Nanobody variants against a Flavobacteriaceae toxin

The target is a toxin from Flavobacteriaceae, and the chain used here may be one domain of the full protein.

Target sequence: MSKYVLAQEAENDIEEIFEFGEYKFGKAQAISYLIQMEEYFVLLAENPGIGKKRNEIKEGLFSLPYVSHIIFYRILENHIRIVRVLYGGRDLVRFLK

The site spans helical residues (Glu39, Tyr40, Leu43, Gly49, Ile50), a stretch of strand (Leu64, Pro65, Tyr66) and loop residues (Asn47, Gly51, Lys52, Lys53, Val67). The binder is a nanobody, numbered sequentially along its chain and not by an antibody scheme.

Starting binder sequence: EVQLVESGGGLVQPGGSLTLSCAASGSTDNIIYSAWYRQAPGKKRELVAGINAYDDTNYADSVKGRFTISRDNAKNSVYLQMNSLRAEDTAVYYCAVILKLASKLRHWGQGTLVTVSS

In silico complex, binder last:
């Protein structure tokens, strides 16, 4: 049983990240980036308190930076939900509301 | 690399108090989470309290209101103030930290024994 789940929007975000990384840096590096990102998802599921509280954006939202992206998640009873993975230079309020 | 040294454990009567300390040395700038875990004989290691890089804290239900985690960044140290101790708090207490962007993300101290007994 997975301790984290991906929202549809997060799955879409990850696909975009992979496509850009594959185009820019090649397939091997894009795959490596996503493998390490999943390690962070697992780490967050085991230790949900790592991330920053982001109630100023949306009640119950948390974030953790990963390289050039920011992982956004919510803490649920038995798991976490990864809600978005966004490039850190974006207007986060606009994309999360 | 990070080295963690715990101190402050010992024998205490029920209702008593102890302060545990965890001093971190080495590459401490990458620490994003510091926590205390405990393990009683025959039980799984469990999270007791944690503090993240933003000073947000979290506690196990069994210790809320009795234990307080805090951090002193100038000393690279994390503390666990334990009040109103009970026999079921008897365990080896471990300090742990999580580092960002490291080949080994979680690091553990060697542990310090807390015994609560009349």
């Amino acid at each position: 049983m997975s301790k984290y789940v991906l929202a549809q929007e997060a799955e879409n975000d990850i696909e975009e990240i992979f496509e850009f990384g594959e185009y820019k840096f090649g397939k091997a590096q894009a795959i490596s980036y996503l493998i390490q990102m999943e390690e962070y998802f697992v780490l967050l599921a085991e230790n949900p308190g790592i991330g920053k509280k982001r109630n100023e954006i949306k009640e119950g939202l948390f974030s953790l930076p990963y390289v050039s992206h920011i992982i956004f998640y919510r803490i649920l009873e038995n798991h976490i939900r990864i809600v978005r993975v966004l490039y850190g230079g974006r207007d986060l309020v606009r994309f999360l509301k | 690399e990070v080295q963690l040294v715990e101190s402050g454990g010992g024998l205490v009567q029920p209702g008593g108090s102890l302060t545990l300390s965890c001093a971190a040395s080495g590459s401490t700038d990458n620490i994003i989470y510091s926590a205390w875990y405990r393990q009683a004989p025959g039980k799984k290691r469990e999270l007791v309290a944690g503090i993240n890089a933003y000073d947000d804290t979290n506690y196990a239900d069994s210790v809320k209101g009795r234990f307080t985690i805090s951090r002193d960044n100038a000393k690279n140290s994390v503390y666990l103030q334990m009040n109103s101790l009970r026999a079921e708090d008897t365990a080896v207490y471990y300090c742990a930290v999580i580092l960002k962007l490291a080949s080994k993300l979680r690091h553990w101290g060697q542990g310090t024994l807390v015994t609560v007994s009349s």

Initially, the binder's CDR1 loop lies against target Asn47, Gly49 and Ile50, and CDR2 follows the target from Gly49 to Lys53. CDR3 meets target Tyr40, Leu43, Glu46, Asn47 and Ile50. Each candidate is built on the best design so far, called the template, and compared with it. All structures and effects on binding are computed, and none is measured.

1. Asp56 to Trp likely makes the nanobody a much looser binder than the template, according to the prediction. In CDR2, Asp56 rests against target Lys53, whereas the tryptophan variant cannot be placed reliably on the target. A bulky ring may fit poorly where a small acid sits beside a lysine. The starting design remains the template.

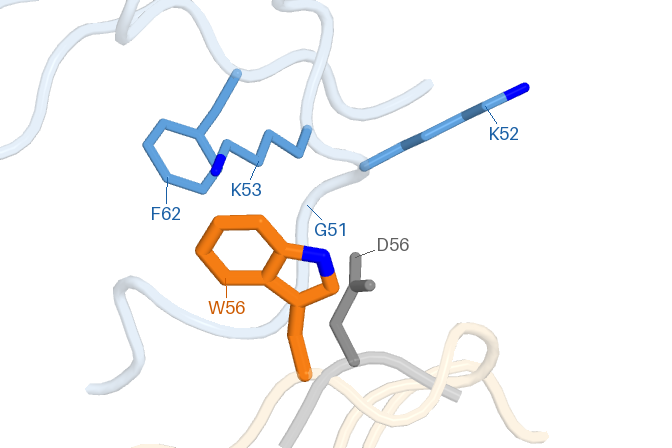
Binder Asp56 to Trp near target Gly51, Lys52, Lys53 and Phe62, with the old side chain gray, the new one orange and target residues blue. Here and below, any dashes link polar atoms that lie close in one sampled model; the text follows the consensus of the predictions, so the two can differ.

2. Ile32 to Trp with Tyr33 to Thr produces much looser predicted binding than the template. Both CDR1 residues originally touch target Ile50, and Tyr33 also covers target Asn47 and Gly49. The candidate has no dependable bound structure. Enlarging one side chain while shrinking its neighbour may spoil the fit, but the effects cannot be separated here.

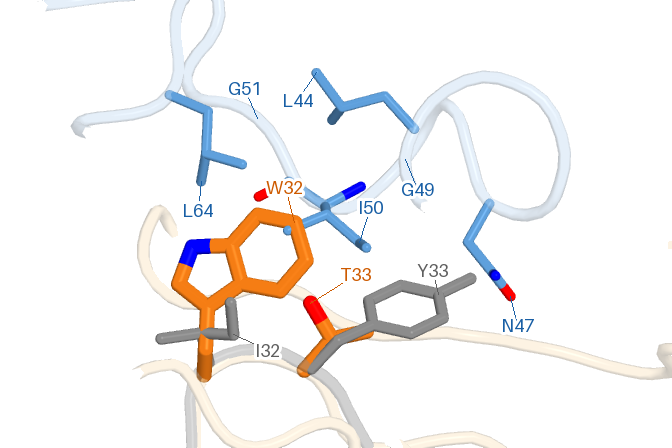
Ile32 to Trp and Tyr33 to Thr, laid onto the earlier design's pose beside target Asn47, Gly49, Ile50 and Leu64.

3. With Asp56 to Glu in place, the binder is predicted to outperform the template by a wide margin. Aspartate touches only target Lys53. Glutamate keeps that contact, hydrogen bonds to the same residue's backbone and also lies against target Lys52. Since the charge is unchanged, the gain probably comes from the reach of the extra methylene. This candidate becomes the template.

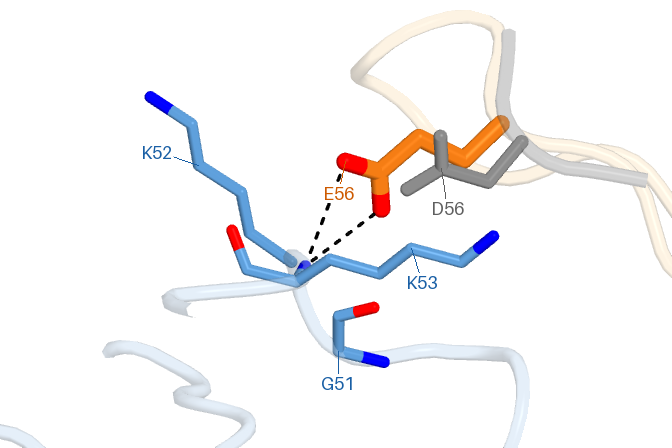
Asp56 to Glu beside target Gly51, Lys52 and Lys53.

4. Arg106 to His leaves predicted affinity about unchanged. The CDR3 arginine forms a salt bridge with target Glu46, while histidine makes no lasting contact with the target. The bridge therefore seems to add little, as is common when charged groups can be satisfied equally well by water. The template keeps Arg106.

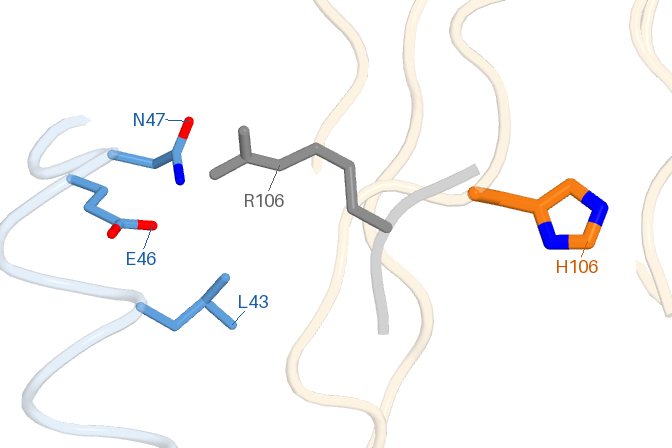
Arg106 to His near target Leu43, Glu46 and Asn47.

5. The Tyr33 to Val variant is expected to bind far less strongly than the template. Tyrosine spreads across target Asn47, Gly49 and Ile50, and with valine no convincing bound arrangement emerges. A short, branched side chain probably cannot cover the surface that the flat ring does. Tyr33 stays.

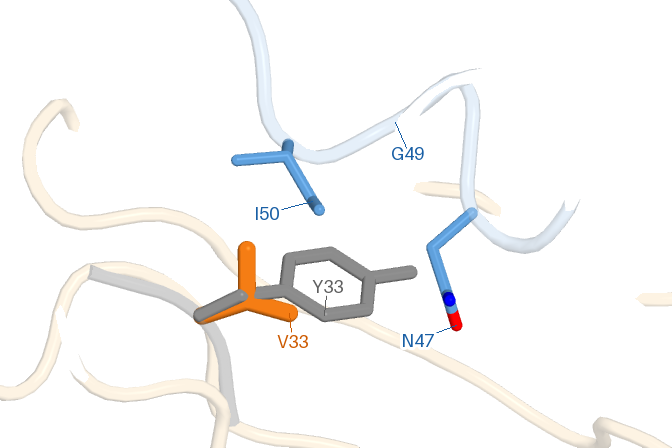
Tyr33 to Val, superimposed on the earlier design's pose with target Asn47, Gly49 and Ile50.

6. Tyr33 to Val with Asn52 to Leu makes for a much looser binder in the prediction. In the template, Asn52 of CDR2 hydrogen bonds to the backbone of target Gly49 and Gly51 and touches target Ile50. A leucine side chain cannot form those bonds, and the candidate's placement is uncertain. Because Val33 alone already causes a large loss, the leucine's own cost is unknown.

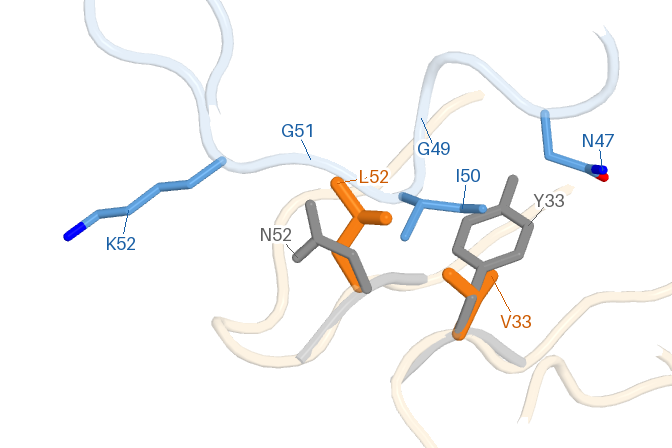
Asn52 to Leu and Tyr33 to Val, laid onto the earlier design's pose near target Asn47, Gly49, Ile50 and Gly51.

7. Ile32 to Trp on its own produces much looser computed binding than the template. Isoleucine touches target Ile50, and tryptophan keeps that contact while extending to target Tyr40 and Leu64. The added contacts do not explain the loss. One possibility is that the large ring crowds the space between the target's helix and strand. Ile32 is retained.

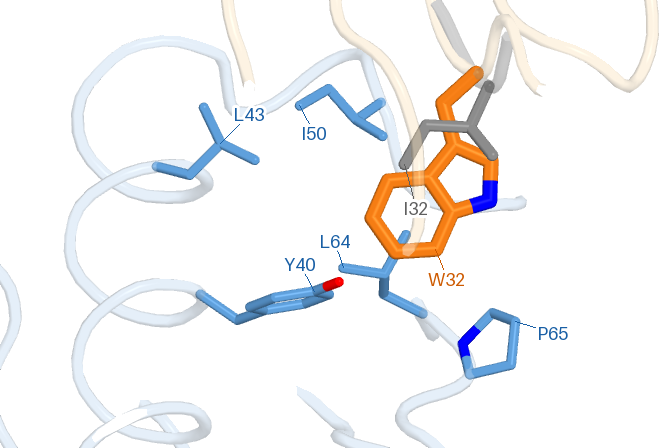
Ile32 to Trp among target Tyr40, Leu43, Ile50, Leu64 and Pro65.

8. With Lys100 to Met in place, the binder roughly matches the template in predicted affinity. The CDR3 lysine only grazes target Tyr40, whereas methionine settles against both that ring and target Leu64. An uncharged, flexible chain looks suited to this hydrophobic patch, yet the extra packing brings no clear benefit, and the substitution is not carried forward.

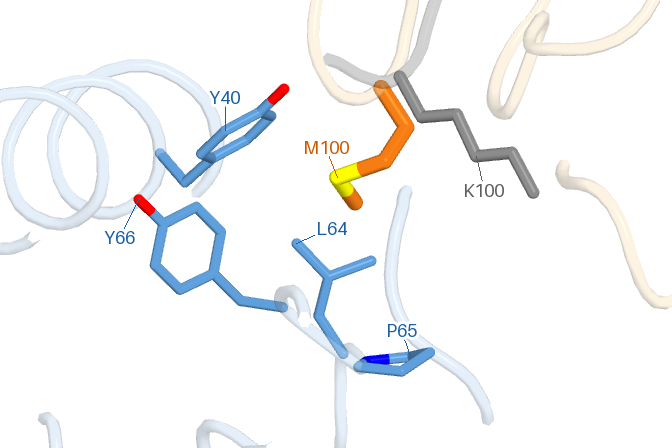
Lys100 to Met beside target Tyr40, Leu64, Pro65 and Tyr66.

9. Tyr54 to Leu with Arg106 to Gln sharply lowers predicted affinity. In the template, Tyr54 of CDR2 leans on target Lys52 and Arg106 pairs with target Glu46; the candidate yields no trustworthy complex. Since candidate 4 gives up the salt bridge at little cost, suspicion falls on position 54, although neither substitution is tested alone.

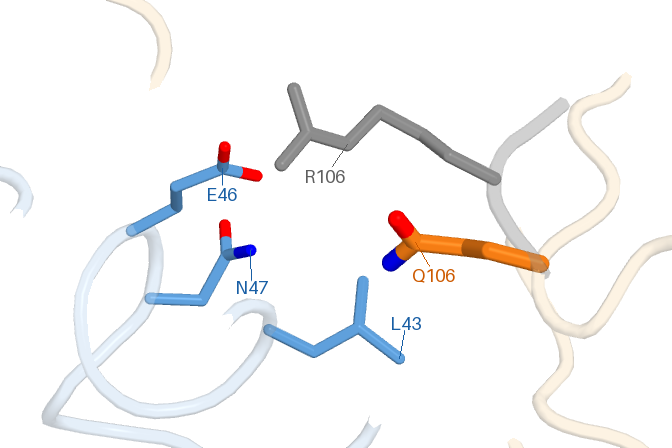
Arg106 to Gln near target Leu43, Glu46 and Asn47.

10. The Leu101 to Trp variant is predicted to bind less strongly than the template. In CDR3, Leu101 hydrogen bonds through its backbone to target Tyr40 and nestles against target Tyr66 and Val67. Tryptophan preserves the hydrogen bond but loses the packing, which suggests that the larger, rigid ring cannot sit where leucine does. Leu101 stays.

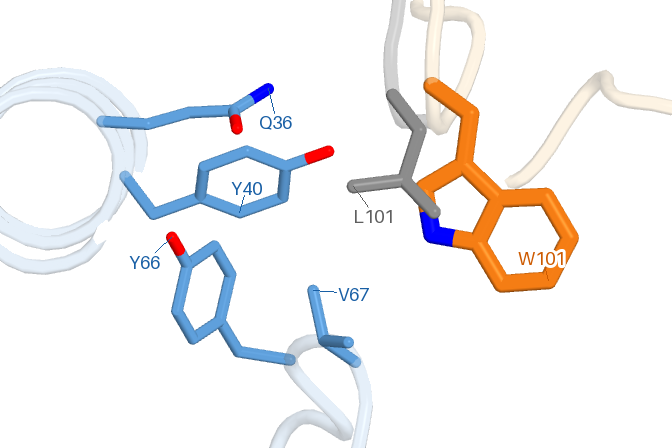
Leu101 to Trp with target Gln36, Tyr40, Tyr66 and Val67.

11. Tyr54 to Asp with Arg106 to Gln makes the nanobody, as modelled, a looser binder than the template. Asp54 still touches target Lys52, and Gln106 trades the bridge to target Glu46 for contact with target Leu43. The loss is milder than in candidate 9, which differs only by having leucine at 54. An acid near the lysine may partly make up for the missing ring.

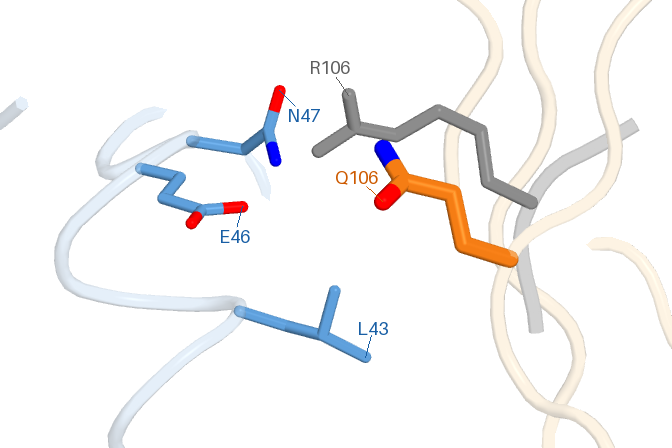
Arg106 to Gln alongside target Leu43, Glu46 and Asn47.

12. Tyr33 to Ser, compared with the template, produces much looser predicted binding. Serine still reaches target Ile50 but gives up the tyrosine's contacts with target Asn47 and Gly49. Taken with the valine result, this suggests that the position depends on the breadth of the aromatic side chain, which neither a small polar nor a small hydrophobic residue replaces.

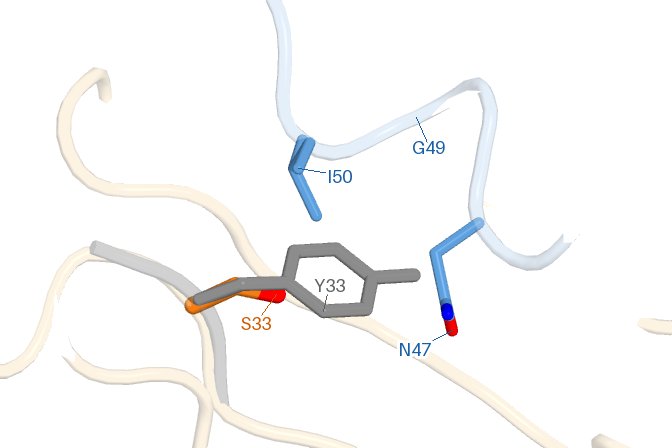
Tyr33 to Ser beside target Asn47, Gly49 and Ile50.

13. With Glu56 to Asn in place, the binder is predicted to fall far short of the template. Glutamate lies along target Lys52 and Lys53 and bonds to the latter's backbone, while the asparagine variant has no well-defined position on the target. Asparagine is both shorter and neutral, so lost reach and lost charge may each contribute. Glu56 is retained.

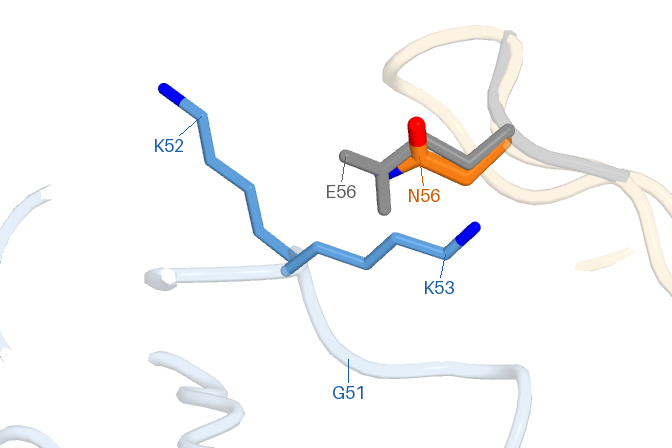
Glu56 to Asn, superimposed on the earlier design's pose with target Gly51, Lys52 and Lys53.

14. Tyr54 to Val greatly lowers computed affinity. Both side chains touch target Lys52, so the contacts alone do not account for the difference. An aromatic ring can lie along a lysine's aliphatic chain and attract its positive charge, and valine plausibly offers much less. The template keeps Tyr54.

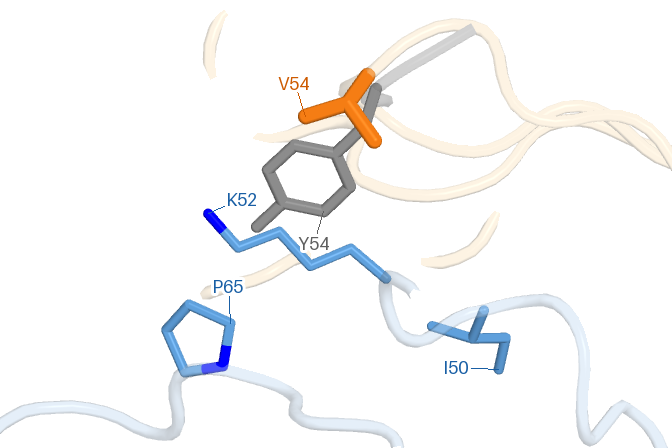
Tyr54 to Val near target Ile50, Lys52 and Pro65.

15. The variant combining Asn52 to Trp and Leu105 to Val is expected to bind far less strongly. In the template, Asn52 bonds to the backbone of target Gly49 and Gly51, and Leu105 of CDR3 rests on target Tyr40. No reliable complex is obtained for the candidate. Tryptophan may be too large for so close an approach to the backbone, and valine may be too short, but either could be responsible.

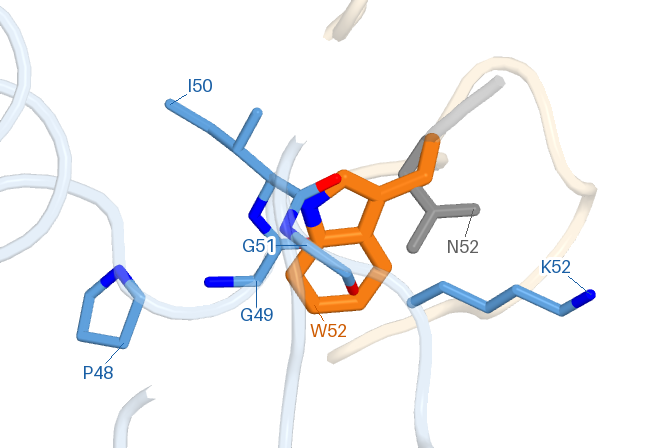
Asn52 to Trp, laid onto the earlier design's pose along target Pro48 through Lys52.

16. Lys100 to Tyr with Arg106 to Met makes the nanobody a tighter predicted binder than the template. Where lysine only brushes target Tyr40, Tyr100 packs against it and hydrogen bonds to the backbone of target Val67. Binder Leu101 also gains packing with target Tyr40. Met106 loses the salt bridge and only skims target Asn47. The contacts point to the tyrosine, which adds a polar bond that Met100 lacks, but no variant isolates it. Both substitutions enter the template.

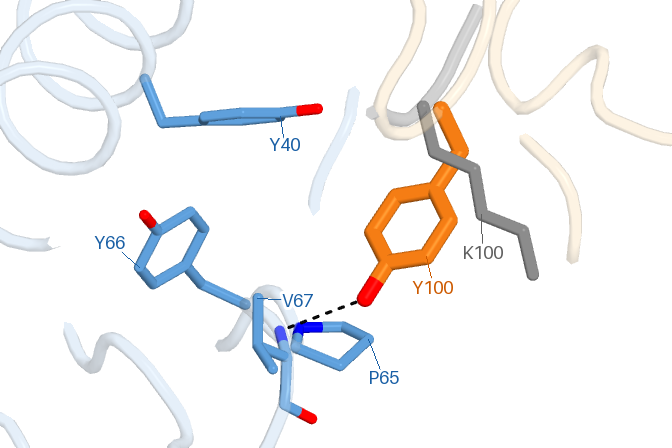
Lys100 to Tyr beside target Tyr40, Pro65, Tyr66 and Val67.

17. Tyr54 to His with Tyr100 to Thr produces much looser modelled binding than the new template. His54 stays against target Lys52. Thr100 hardly reaches target Tyr40 and loses the bond to target Val67, while binder Leu101 no longer packs against target Tyr40, Tyr66 or Val67. Tyr100 may help hold its neighbour in place, though the histidine could share in the loss. Neither substitution is kept.

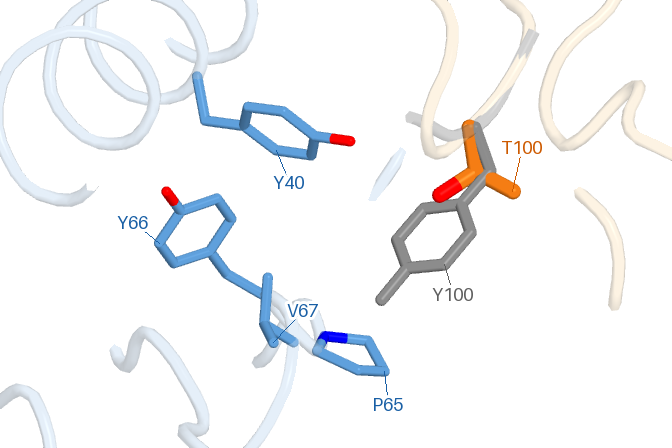
Tyr100 to Thr with target Tyr40, Pro65, Tyr66 and Val67.

18. With Asp29 to Ala and Glu56 to Asp in place, the binder is predicted to underperform the template. Position 29, in CDR1, has no persistent target contact in either form. Asp56 still touches target Lys53 but loses the backbone bond and the contact with target Lys52. Elsewhere, binder Tyr100 gains contact with target Pro65, and binder Leu101 loses its packing against target Tyr40. Given candidate 3, the shorter acid is the likelier cause.

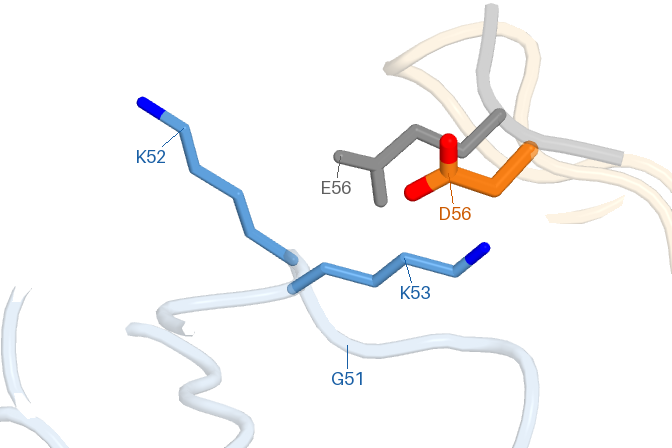
Glu56 to Asp beside target Gly51, Lys52 and Lys53.

19. Ile98 to Val raises predicted affinity over the template. The CDR3 isoleucine touches target Leu43, Asn47 and Ile50, of which valine keeps only Leu43. Binder Glu56 also loses contact with target Lys52, and binder Leu101 with target Val67. These losses do not explain a gain, though removing a methyl group may relieve crowding. Val98 is carried forward.

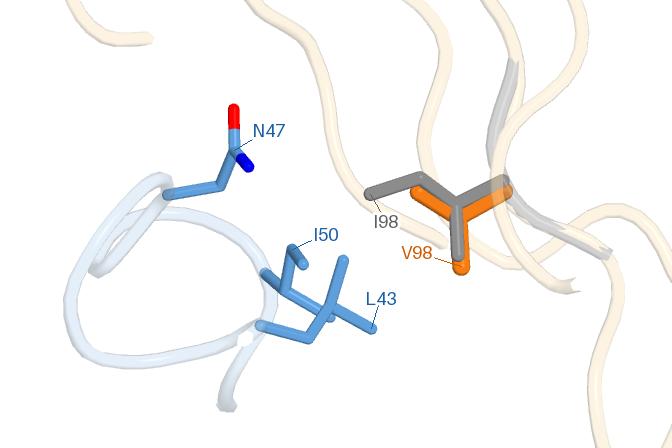
Ile98 to Val near target Leu43, Asn47 and Ile50.

Candidate 19 is the best design overall. It differs from the start by Asp56 to Glu, Ile98 to Val, Lys100 to Tyr and Arg106 to Met. It is predicted to bind far more strongly than the start, and its interface is modelled with confidence.

Final binder sequence: EVQLVESGGGLVQPGGSLTLSCAASGSTDNIIYSAWYRQAPGKKRELVAGINAYDETNYADSVKGRFTISRDNAKNSVYLQMNSLRAEDTAVYYCAVVLYLASKLMHWGQGTLVTVSS

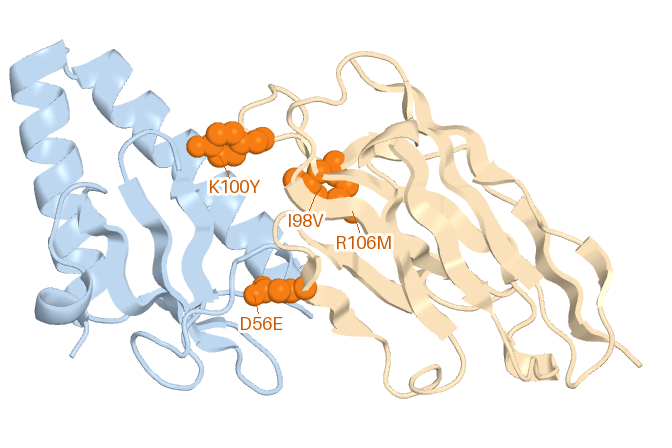
The whole final complex, with the target pale blue, the binder pale orange and the side chains that differ from the start as orange spheres.

Along the target's stretch from Asn47 to Lys53, the predictions favor a close fit by CDR1 and CDR2. That means binder Ile32 against target Ile50, the broad ring of binder Tyr33 over target Asn47, Gly49 and Ile50, and binder Tyr54 against target Lys52. At binder position 56 they favor glutamate, an acid long enough to bond to the backbone of target Lys53. Binder Asn52 bonds to the backbone of target Gly49 and Gly51, and framework Tyr37 to target Asn47. Both look worth keeping, although neither is varied alone.

Around target Tyr40 and Leu43, the predictions favor a largely hydrophobic CDR3, with a compact valine at 98 and leucine at 101. Tyrosine at 100 offers both packing and a bond to the backbone of target Val67, though its support comes from paired substitutions. Binder Leu105 lies against target Glu39, Tyr40 and Leu43 in the best design, while a salt bridge from position 106 appears dispensable.

The predictions disfavor tryptophan at binder positions 32, 56 and 101, small replacements for the tyrosines at 33 and 54, and a shorter side chain at 56. Extra contact alone is a poor guide on this target: Trp32 touches more of it and is predicted to bind far worse, while Val98 touches less and is predicted to bind better.